Client: The target is a DUF1905 domain-containing protein from Sulfolobaceae, with this sequence: MALSMPLVIPKRKIYRGHKGSYEFYVIYIPQDFNNLLPIPAFVSIIYNNETIKVGVKKPFKVGRVKYAVILPKELAPIWDKIMQENKEVILVLEPVST

The starting antibody Fv is: VH: QVQLQESGPGLVKPSETLSLTCTVSGFSVSRGNWHWVRQAPGKGLEWLGVILILGITNYNTPFTSRLTISVDTSKNQFSLKLSSVTAADTAVYYCARSNYSGFDHWGQGTLVTVSS VL: EIVLTQSPDFQSVTPKEKVTITCRASQSVIRNLHWYQQKPDQSPKLLIKHASTLQSGIPSRFSGSGSGTDFTLTINSLEAEDAATYYCQQNNGNTITFGQGTKLEIK

Here is the predicted structure of the unmutated complex.
């Protein structure tokens, strides 16, 4: 039986993107994790020895091989702070129970 | 209201393992960031380590070989084990919660003396 | 490791005077610096978060300033109850560190 395992992915950066006038925050997943991704996932960010709960997200495919997660705009002050500090974070993806 | 309370033996013999428990009330231990901090008599505060989600830990450099922090979700507790203690480990031990902005909740502290 | 150096180590102060305590970081902590008050036989209490934000329930005579490497805690019009040891703390680096402490006594 194949089980979807929690993933702990270090050294990720948060990016701010635009589609027209619409701004969004995104974090990319290395393609090496594609076969292990829980979809949907309970997502958390670890930053400065703190856990930031993001919630349930559906990682989506960007181009041919990469996946990404959209981060909630409601937490924009936190994402902007992390980006302004030029900090790397740890991305945590956990399987969602049904 | 969130409350933290340390418990454990106040006296530990040299070379043995110091073991402490922090009982958390008013908040789920599975959802917080939980730290141990100590203070030797007449000295300053020293951070020992943190436990985060999924049992992920980060220990202060001098303690990486001797320190274990763990969580017991069934009892809503987190704990500290410090092996091979010496007199230099005599201190008041605090458990604390962090919230992005330093330590907003602390236990009362418990003195642990390492003595023959 | 980011070392935090406080100044002074000790100060004896007359009530109602202004007190300034400094904290210098060995490398930039941006604004990830926090201040605590600790009275004898008590746990530390958070006073100031993120360099300058007053924690809820803390009297307005306390204030903080600074960014990068140089930070200041100010107590305007010192009260007798402010006799305590004060610590700065950073969480910007991989490990969390505290300053060595500044003890304030009342004359």
């Amino acid at each position: 039986m194949a089980l979807s395992m929690p993933l702990v992915i270090p050294k990720r950066k948060i990016y701010r993107g635009h589609k027209g006038s619409y701004e969004f925050y995104v974090i990319y997943i290395p393609q090496d994790f594609n076969n292990l991704l829980p979809i949907p996932a309970f997502v958390s960010i670890i930053y400065n020895n703190e856990t930031i709960k993001v919630g349930v997200k559906k990682p989506f495919k960007v181009g041919r091989v990469k996946y990404a997660v959209i981060l909630p705009k409601e937490l924009a002050p936190i994402w902007d702070k992390i980006m302004q500090e030029n900090k790397e974070v740890i991305l945590v993806l956990e399987p969602v129970s049904t | 209201q969130v409350q933290l309370q340390e418990s454990g033996p106040g006296l530990v013999k040299p070379s043995e393992t110091l073991s402490l428990t922090c009982t958390v009330s008013g908040f789920s231990v599975s959802r917080g960031n939980w730290h141990w901090v100590r203070q030797a008599p007449g000295k300053g505060l020293e951070w020992l380590g943190v436990i985060l989600i999924l049992g992920i830990t980060n220990y202060n450099t001098p303690f990486t070989s001797r320190l274990t922090i763990s969580v017991d979700t069934s009892k809503n507790q987190f704990s500290l084990k410090l092996s091979s203690v010496t007199a230099a480990d005599t201190a008041v031990y605090y458990c604390a919660r962090s919230n992005y902005s330093g330590f907003d909740h602390w236990g009362q502290g418990t003195l642990v003396t390492v003595s023959s | 490791e980011i070392v935090l150096t406080q100044s002074p180590d000790f100060q004896s102060v007359t009530p109602k005077e202004k007190v300034t305590i400094t904290c210098r970081a060995s490398q930039s902590v941006i604004r990830n610096l926090h201040w605590y008050q600790q009275k004898p036989d008590q746990s530390p209490k958070l006073l100031i978060k993120h360099a300058s934000t007053l924690q809820s329930g803390i009297p307005s005579r306390f204030s903080g300033s600074g960014s990068g490497t140089d930070f200041t805690l100010t107590i305007n019009s010192l009260e007798a109850e402010d006799a305590a040891t004060y610590y700065c703390q950073q969480n910007n680096g991989n490990t969390i560190t505290f300053g060595q402490g500044t003890k304030l006594e009342i004359k």

How does it sit?

Consultant: Every structure and outcome here is a computed prediction, with no laboratory measurement behind it. Numbering is sequential along each chain.

VH CDR-H2 lays aliphatic side chains over target P6, V8, I46 and V92. Both antibody chains hydrogen-bond to the target's stretch from N48 to T51, and VL also reaches target K81, E85 and K87. Each trial is compared with the parent, the best design so far, and its edits carry forward only if it improves on that.

Client: Take VH L54Y with VL N91G/N94I. VH L54 rests on target P6 and E94, while the backbones of VL N91 and N94 bond to target N48 and N49, respectively.

Consultant: This is expected to hurt badly. No reliable pose emerges, and the loss can't be assigned to any single edit.

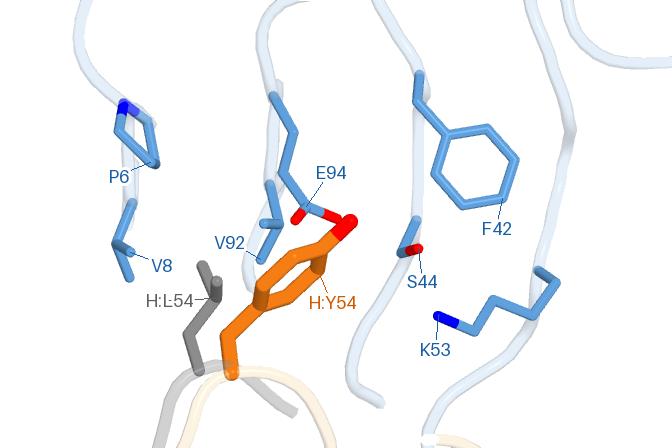
VH L54Y overlaid on the parent's pose near target P6 and E94, with the old side chain gray, the new one orange and target residues blue. In every panel, a dashed line is a polar contact in that particular model; some don't hold up in repeat predictions, and the text doesn't count them.

Client: What about VH I53G? The isoleucine lies against target I46, T51 and V92.

Consultant: It is predicted to weaken binding greatly, leaving the pose uncertain. Glycine has no side chain, so it probably leaves this largely nonpolar patch uncovered.

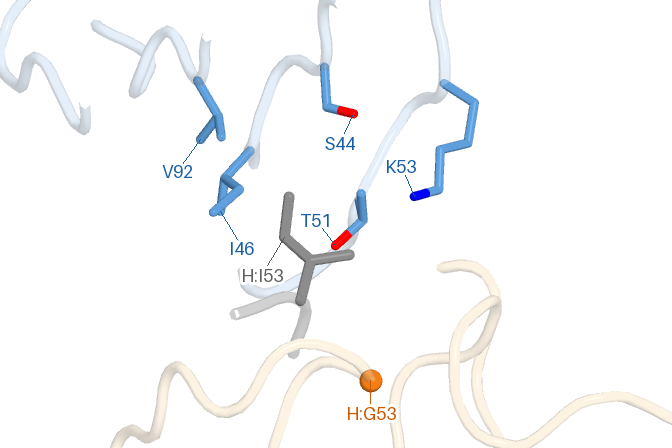
VH I53G overlaid on the parent's pose, beside target I46, T51 and V92.

Client: And VH N33L/I53D? Alongside that same isoleucine, VH N33 hydrogen-bonds to target E50 and T51.

Consultant: The pair comes out far behind in the prediction, without a dependable placement. Leucine can't make those side-chain bonds, and aspartate brings charge to the nonpolar patch; either could matter.

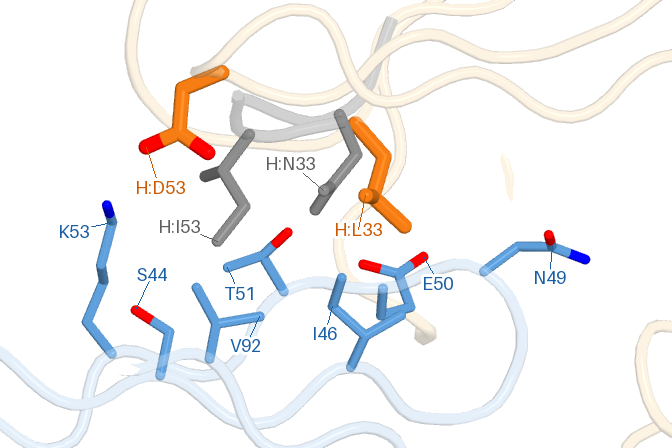
VH N33L/I53D overlaid on the parent's pose, near target I46, E50 and T51.

Client: How does VH L52F/I53V/S98A fare? Next to the isoleucine, VH L52 touches target I46 and N49, while VH S98 hydrogen-bonds to target E50.

Consultant: It is computed to be highly unfavorable, with no trustworthy pose. Reshaping neighboring hydrophobic residues may spoil their fit, though the edits aren't separated.

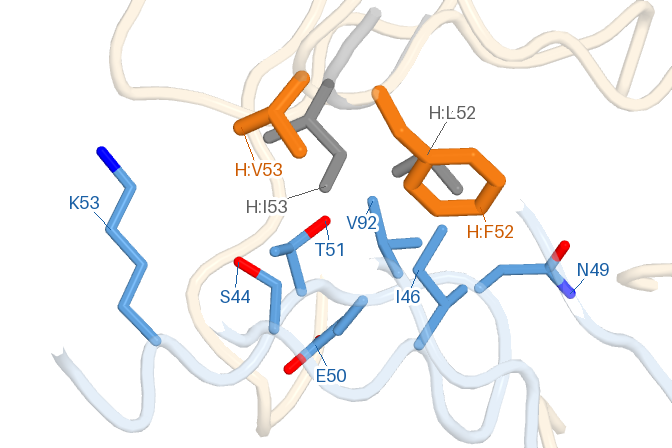
VH L52F/I53V with target I46, N49, T51 and V92.

Client: Consider VH N33D with VL N32L/N92G. VH N33 bonds to target E50 and T51, VL N32 to target K81 and E85, and VL N92 to target K87.

Consultant: The set is predicted to be strongly deleterious, and the pose is unresolved. Aspartate may repel target E50, while the VL edits remove hydrogen-bonding amides.

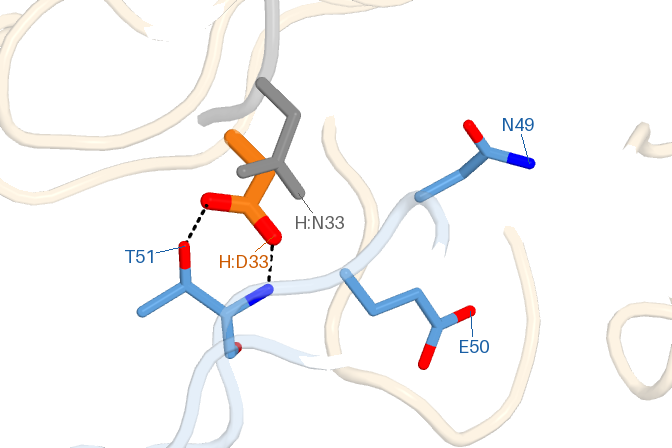
VH N33D with target N49, E50 and T51.

Client: What of VH S101G with VL I30S? The old serine has no consistent target contact, and the isoleucine leans on target E85.

Consultant: Together they are expected to help, and both enter the parent. The VH G101 backbone bonds to target E50, VL S30 hydrogen-bonds to target E85, and the VL G93 backbone gains a bond to target N48. Glycine may let the loop settle, and a polar residue may suit the glutamate better, but neither is isolated.

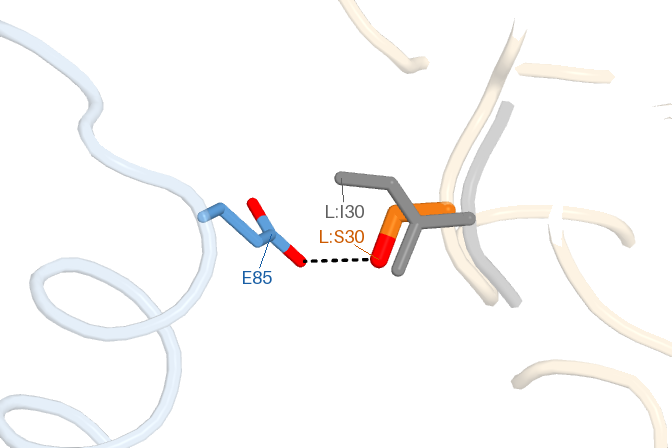
VL I30S beside target E85.

Client: Next is VH I53F/G101R with VL N91S. VH I53 touches target T51 and V92; the backbones of VH G101 and VL N91 bond to target E50 and N48, respectively.

Consultant: This falls far behind in the prediction, with no credible placement. The larger VH side chains might crowd the interface.

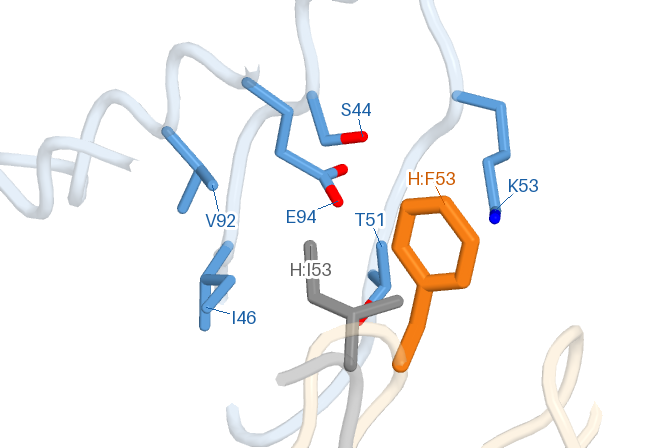
VH I53F overlaid on the parent's pose, near target I46, T51 and V92.

Client: And VH Y100F? The tyrosine contacts target I52 and I78, with a backbone bond to target E50.

Consultant: It is predicted to strengthen binding and is kept. Phenylalanine retains those contacts and adds target Y47, although VL S30 loses its bond to target E85. Shedding the hydroxyl plausibly suits these hydrophobic neighbors in this parent.

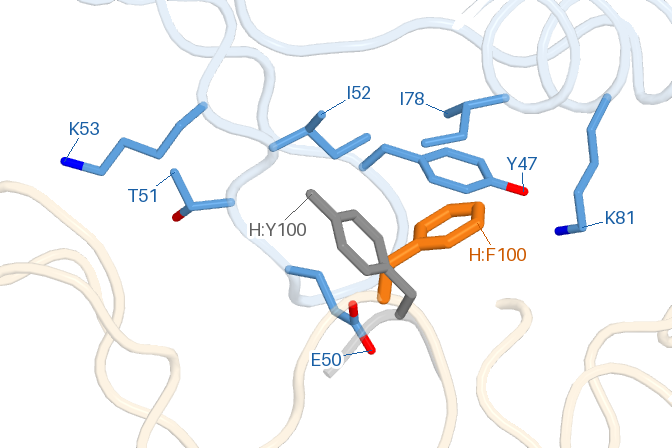
VH Y100F among target Y47, E50, I52 and I78.

Client: What happens with VH S30D/F100V? The serine only grazes target K53, and the ring meets target Y47, I52 and I78.

Consultant: That is expected to hurt a great deal. VH D30 still just brushes target K53. Valine keeps the backbone bond to target E50 but loses the ring's packing, probably for lack of reach, and VL N91 loses some contact with target N48.

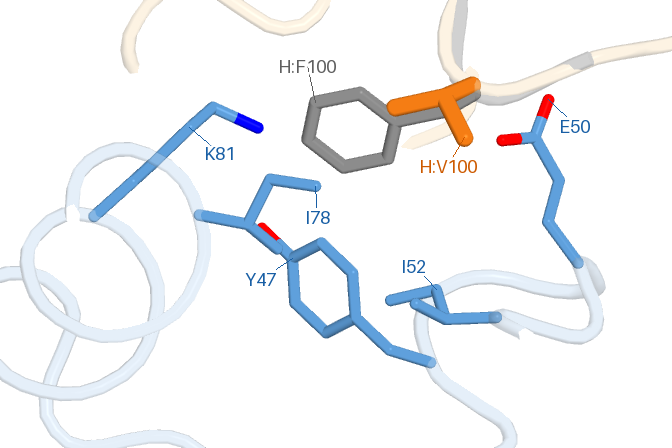
VH F100V with target Y47, I52 and I78.

Client: How about VH I53K? In this parent, the isoleucine rests on target T51.

Consultant: Lysine is computed to be very unfavorable, and no clear pose results. A long, charged side chain likely fits poorly here, especially near target K53.

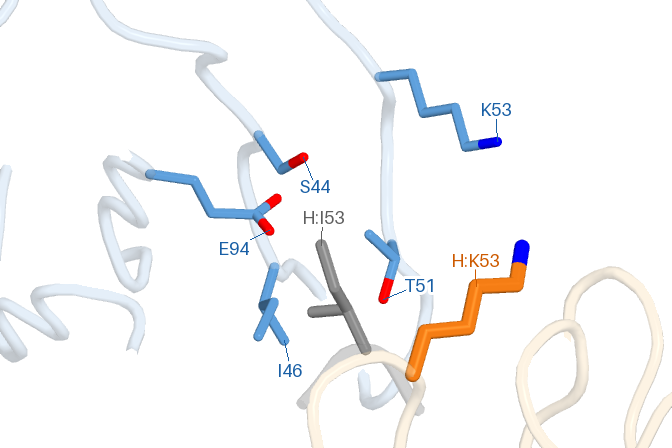
VH I53K near target I46, T51 and K53.

Client: Then VH I53D/N99R with VL N94S? VH I53 touches target T51, VH N99 skims target E50, and the VL N94 backbone bonds to target N49.

Consultant: The combination is predicted to weaken binding sharply. VH D53 stays against target T51 and forms a salt bridge with target K53, while the other edited positions keep their contacts. However, VH N33 loses a bond to target T51, and VH F100 leaves target Y47 and I78. The salt bridge apparently can't compensate.

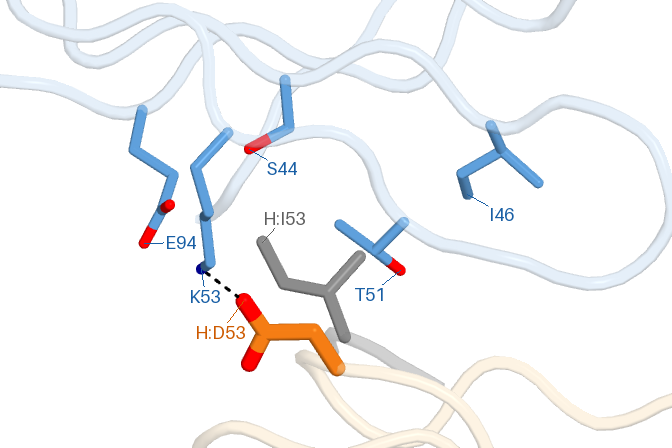
VH I53D near target I46, T51 and K53.

Client: What does VL G93N do? The glycine's backbone currently bonds to target N49.

Consultant: It is predicted to be neutral, so the parent stands. The bond persists, presumably because it needs no particular side chain, though VH L52 loses contact with target E50.

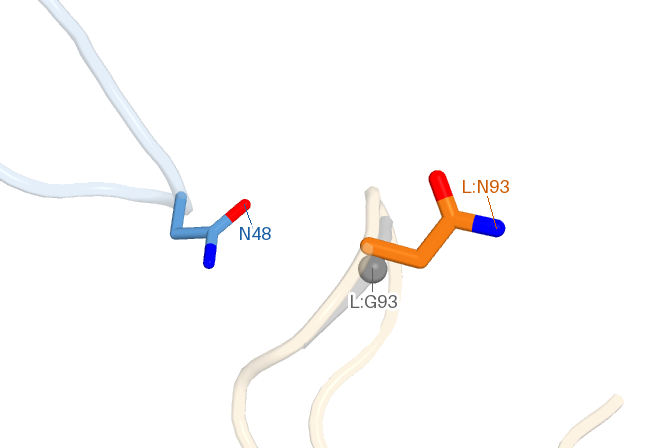
VL G93N beside target N48.

Client: And VL N92I? The asparagine bonds to target K87 through both backbone and side chain.

Consultant: It comes out far behind in the prediction. Isoleucine keeps the backbone bond and lies against target E85 and K87, but the side-chain bond goes, as do those from VL N32 to target K81 and VL N94 to target N49. Nonpolar contact seems a poor substitute on this charged surface.

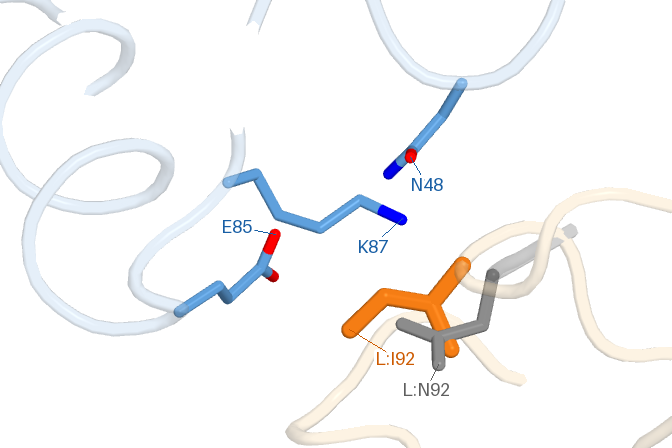
VL N92I with target N48, E85 and K87.

Client: Consider VH S30R/S98L with VL S30N. VH S30 grazes target K53, VH S98 now only skims target N49 and E50, and VL S30 rests on target E85.

Consultant: This trial is computed to be favorable, and all three edits carry forward. Their own contacts change little, with VH L98 also brushing target N48, so they offer no clear explanation. Elsewhere, VH I53 gains a backbone bond to target T51 and VL H50 meets target K81, while VH F100 loses target Y47.

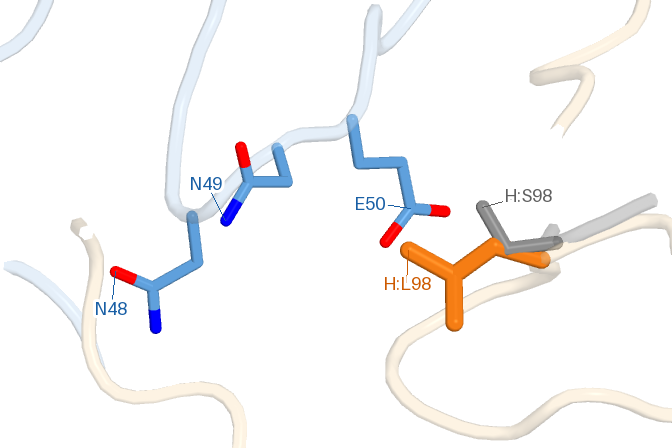
VH S98L beside target N48, N49 and E50.

Client: What about reverting with VH L98S alone? The leucine lightly touches target N48, N49 and E50.

Consultant: Reverting is expected to hurt. VH S98 and N33 gain hydrogen bonds to target E50, but the new VH I53 and VL H50 contacts vanish, along with VH L52's contact with target E50. Leucine thus seems to contribute indirectly, perhaps by positioning the loops.

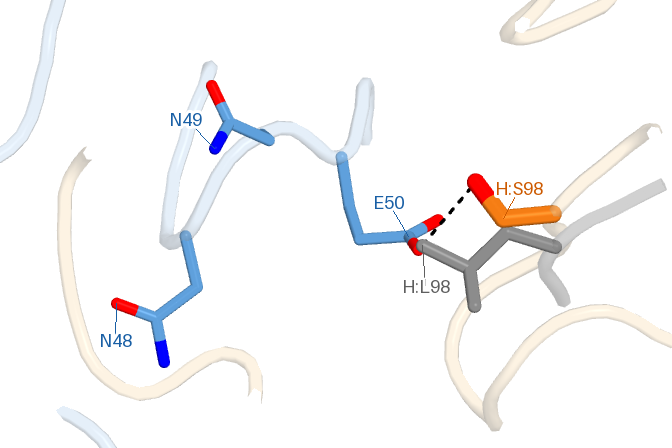
VH L98S beside target N48, N49 and E50.

Client: How does VL N92H/I96W compare? The asparagine bonds to target K87, and the isoleucine sits against target N49.

Consultant: It is predicted to be severely deleterious. Histidine loses target K87 and scarcely reaches target N48, while tryptophan presses on target N48 and N49. The pose shifts, possibly from the added bulk, costing contacts with target V8, E85 and E94.

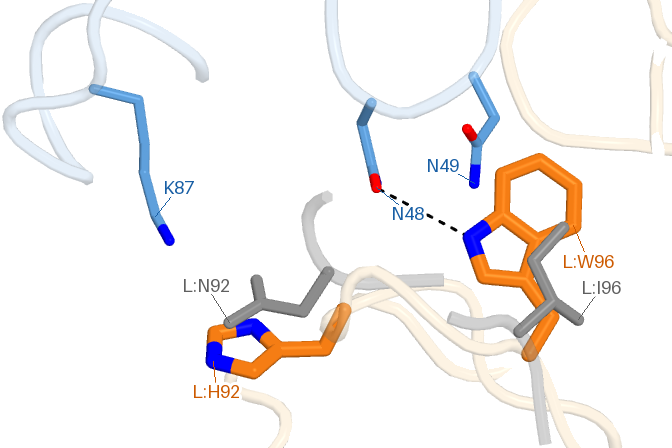
VL N92H/I96W with target N48, N49 and K87.

Client: And VH F100Y? The phenylalanine now touches target I78, with its backbone bonded to target E50.

Consultant: It comes out about level in the prediction, so phenylalanine stays. Tyrosine makes the same contacts. The earlier preference may have depended on contact with target Y47, which this parent's ring lacks.

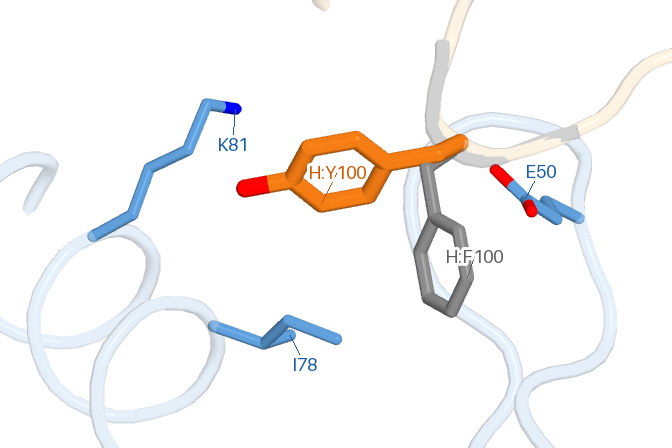
VH F100Y near target E50, I78 and K81.

Client: Which variant ranks highest overall?

Consultant: The one carrying VH S30R/S98L/Y100F/S101G and VL I30N, which comes out far ahead of the start in the prediction, with a confidently modelled interface: VH: QVQLQESGPGLVKPSETLSLTCTVSGFSVRRGNWHWVRQAPGKGLEWLGVILILGITNYNTPFTSRLTISVDTSKNQFSLKLSSVTAADTAVYYCARLNFGGFDHWGQGTLVTVSS VL: EIVLTQSPDFQSVTPKEKVTITCRASQSVNRNLHWYQQKPDQSPKLLIKHASTLQSGIPSRFSGSGSGTDFTLTINSLEAEDAATYYCQQNNGNTITFGQGTKLEIK

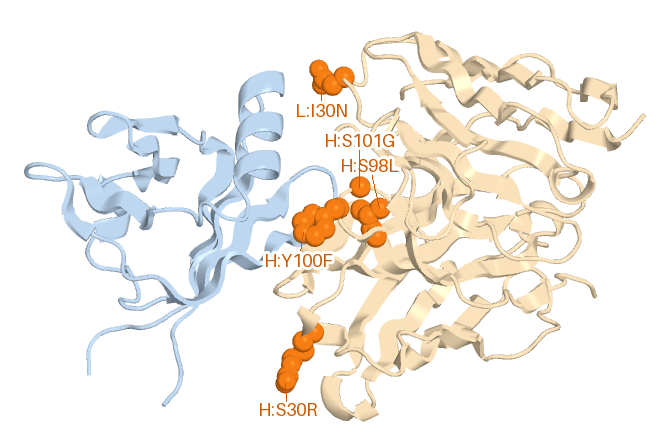
The whole final complex, with the target pale blue, the binder pale orange and side chains that differ from the start as orange spheres.

Client: So what does this target want from a binder?

Consultant: The predictions favor aliphatic side chains at VH 52, 53, 54 and 56 over the target's strands, with the clearest evidence for isoleucine at VH 53. In CDR-H3 they favor leucine at VH 98 and, it appears, an aromatic ring at VH 100 against target I78.

Around target N48 to T51, the favored design keeps hydrogen bonds from VH N33 and N58 and from the CDR-H3 and CDR-L3 backbones. Target K81, E85 and K87 are met by amides at VL 32 and 92. Glycine at VH 101, arginine at VH 30 and a polar residue at VL 30 have support only in combination.

The predictions argue against glycine or charge at VH 53 and against swapping the VL N92 amide for a hydrophobic group. Less directly, they discourage replacing VH N33, shrinking VH 100, or adding bulk at VH 101 or VL 96.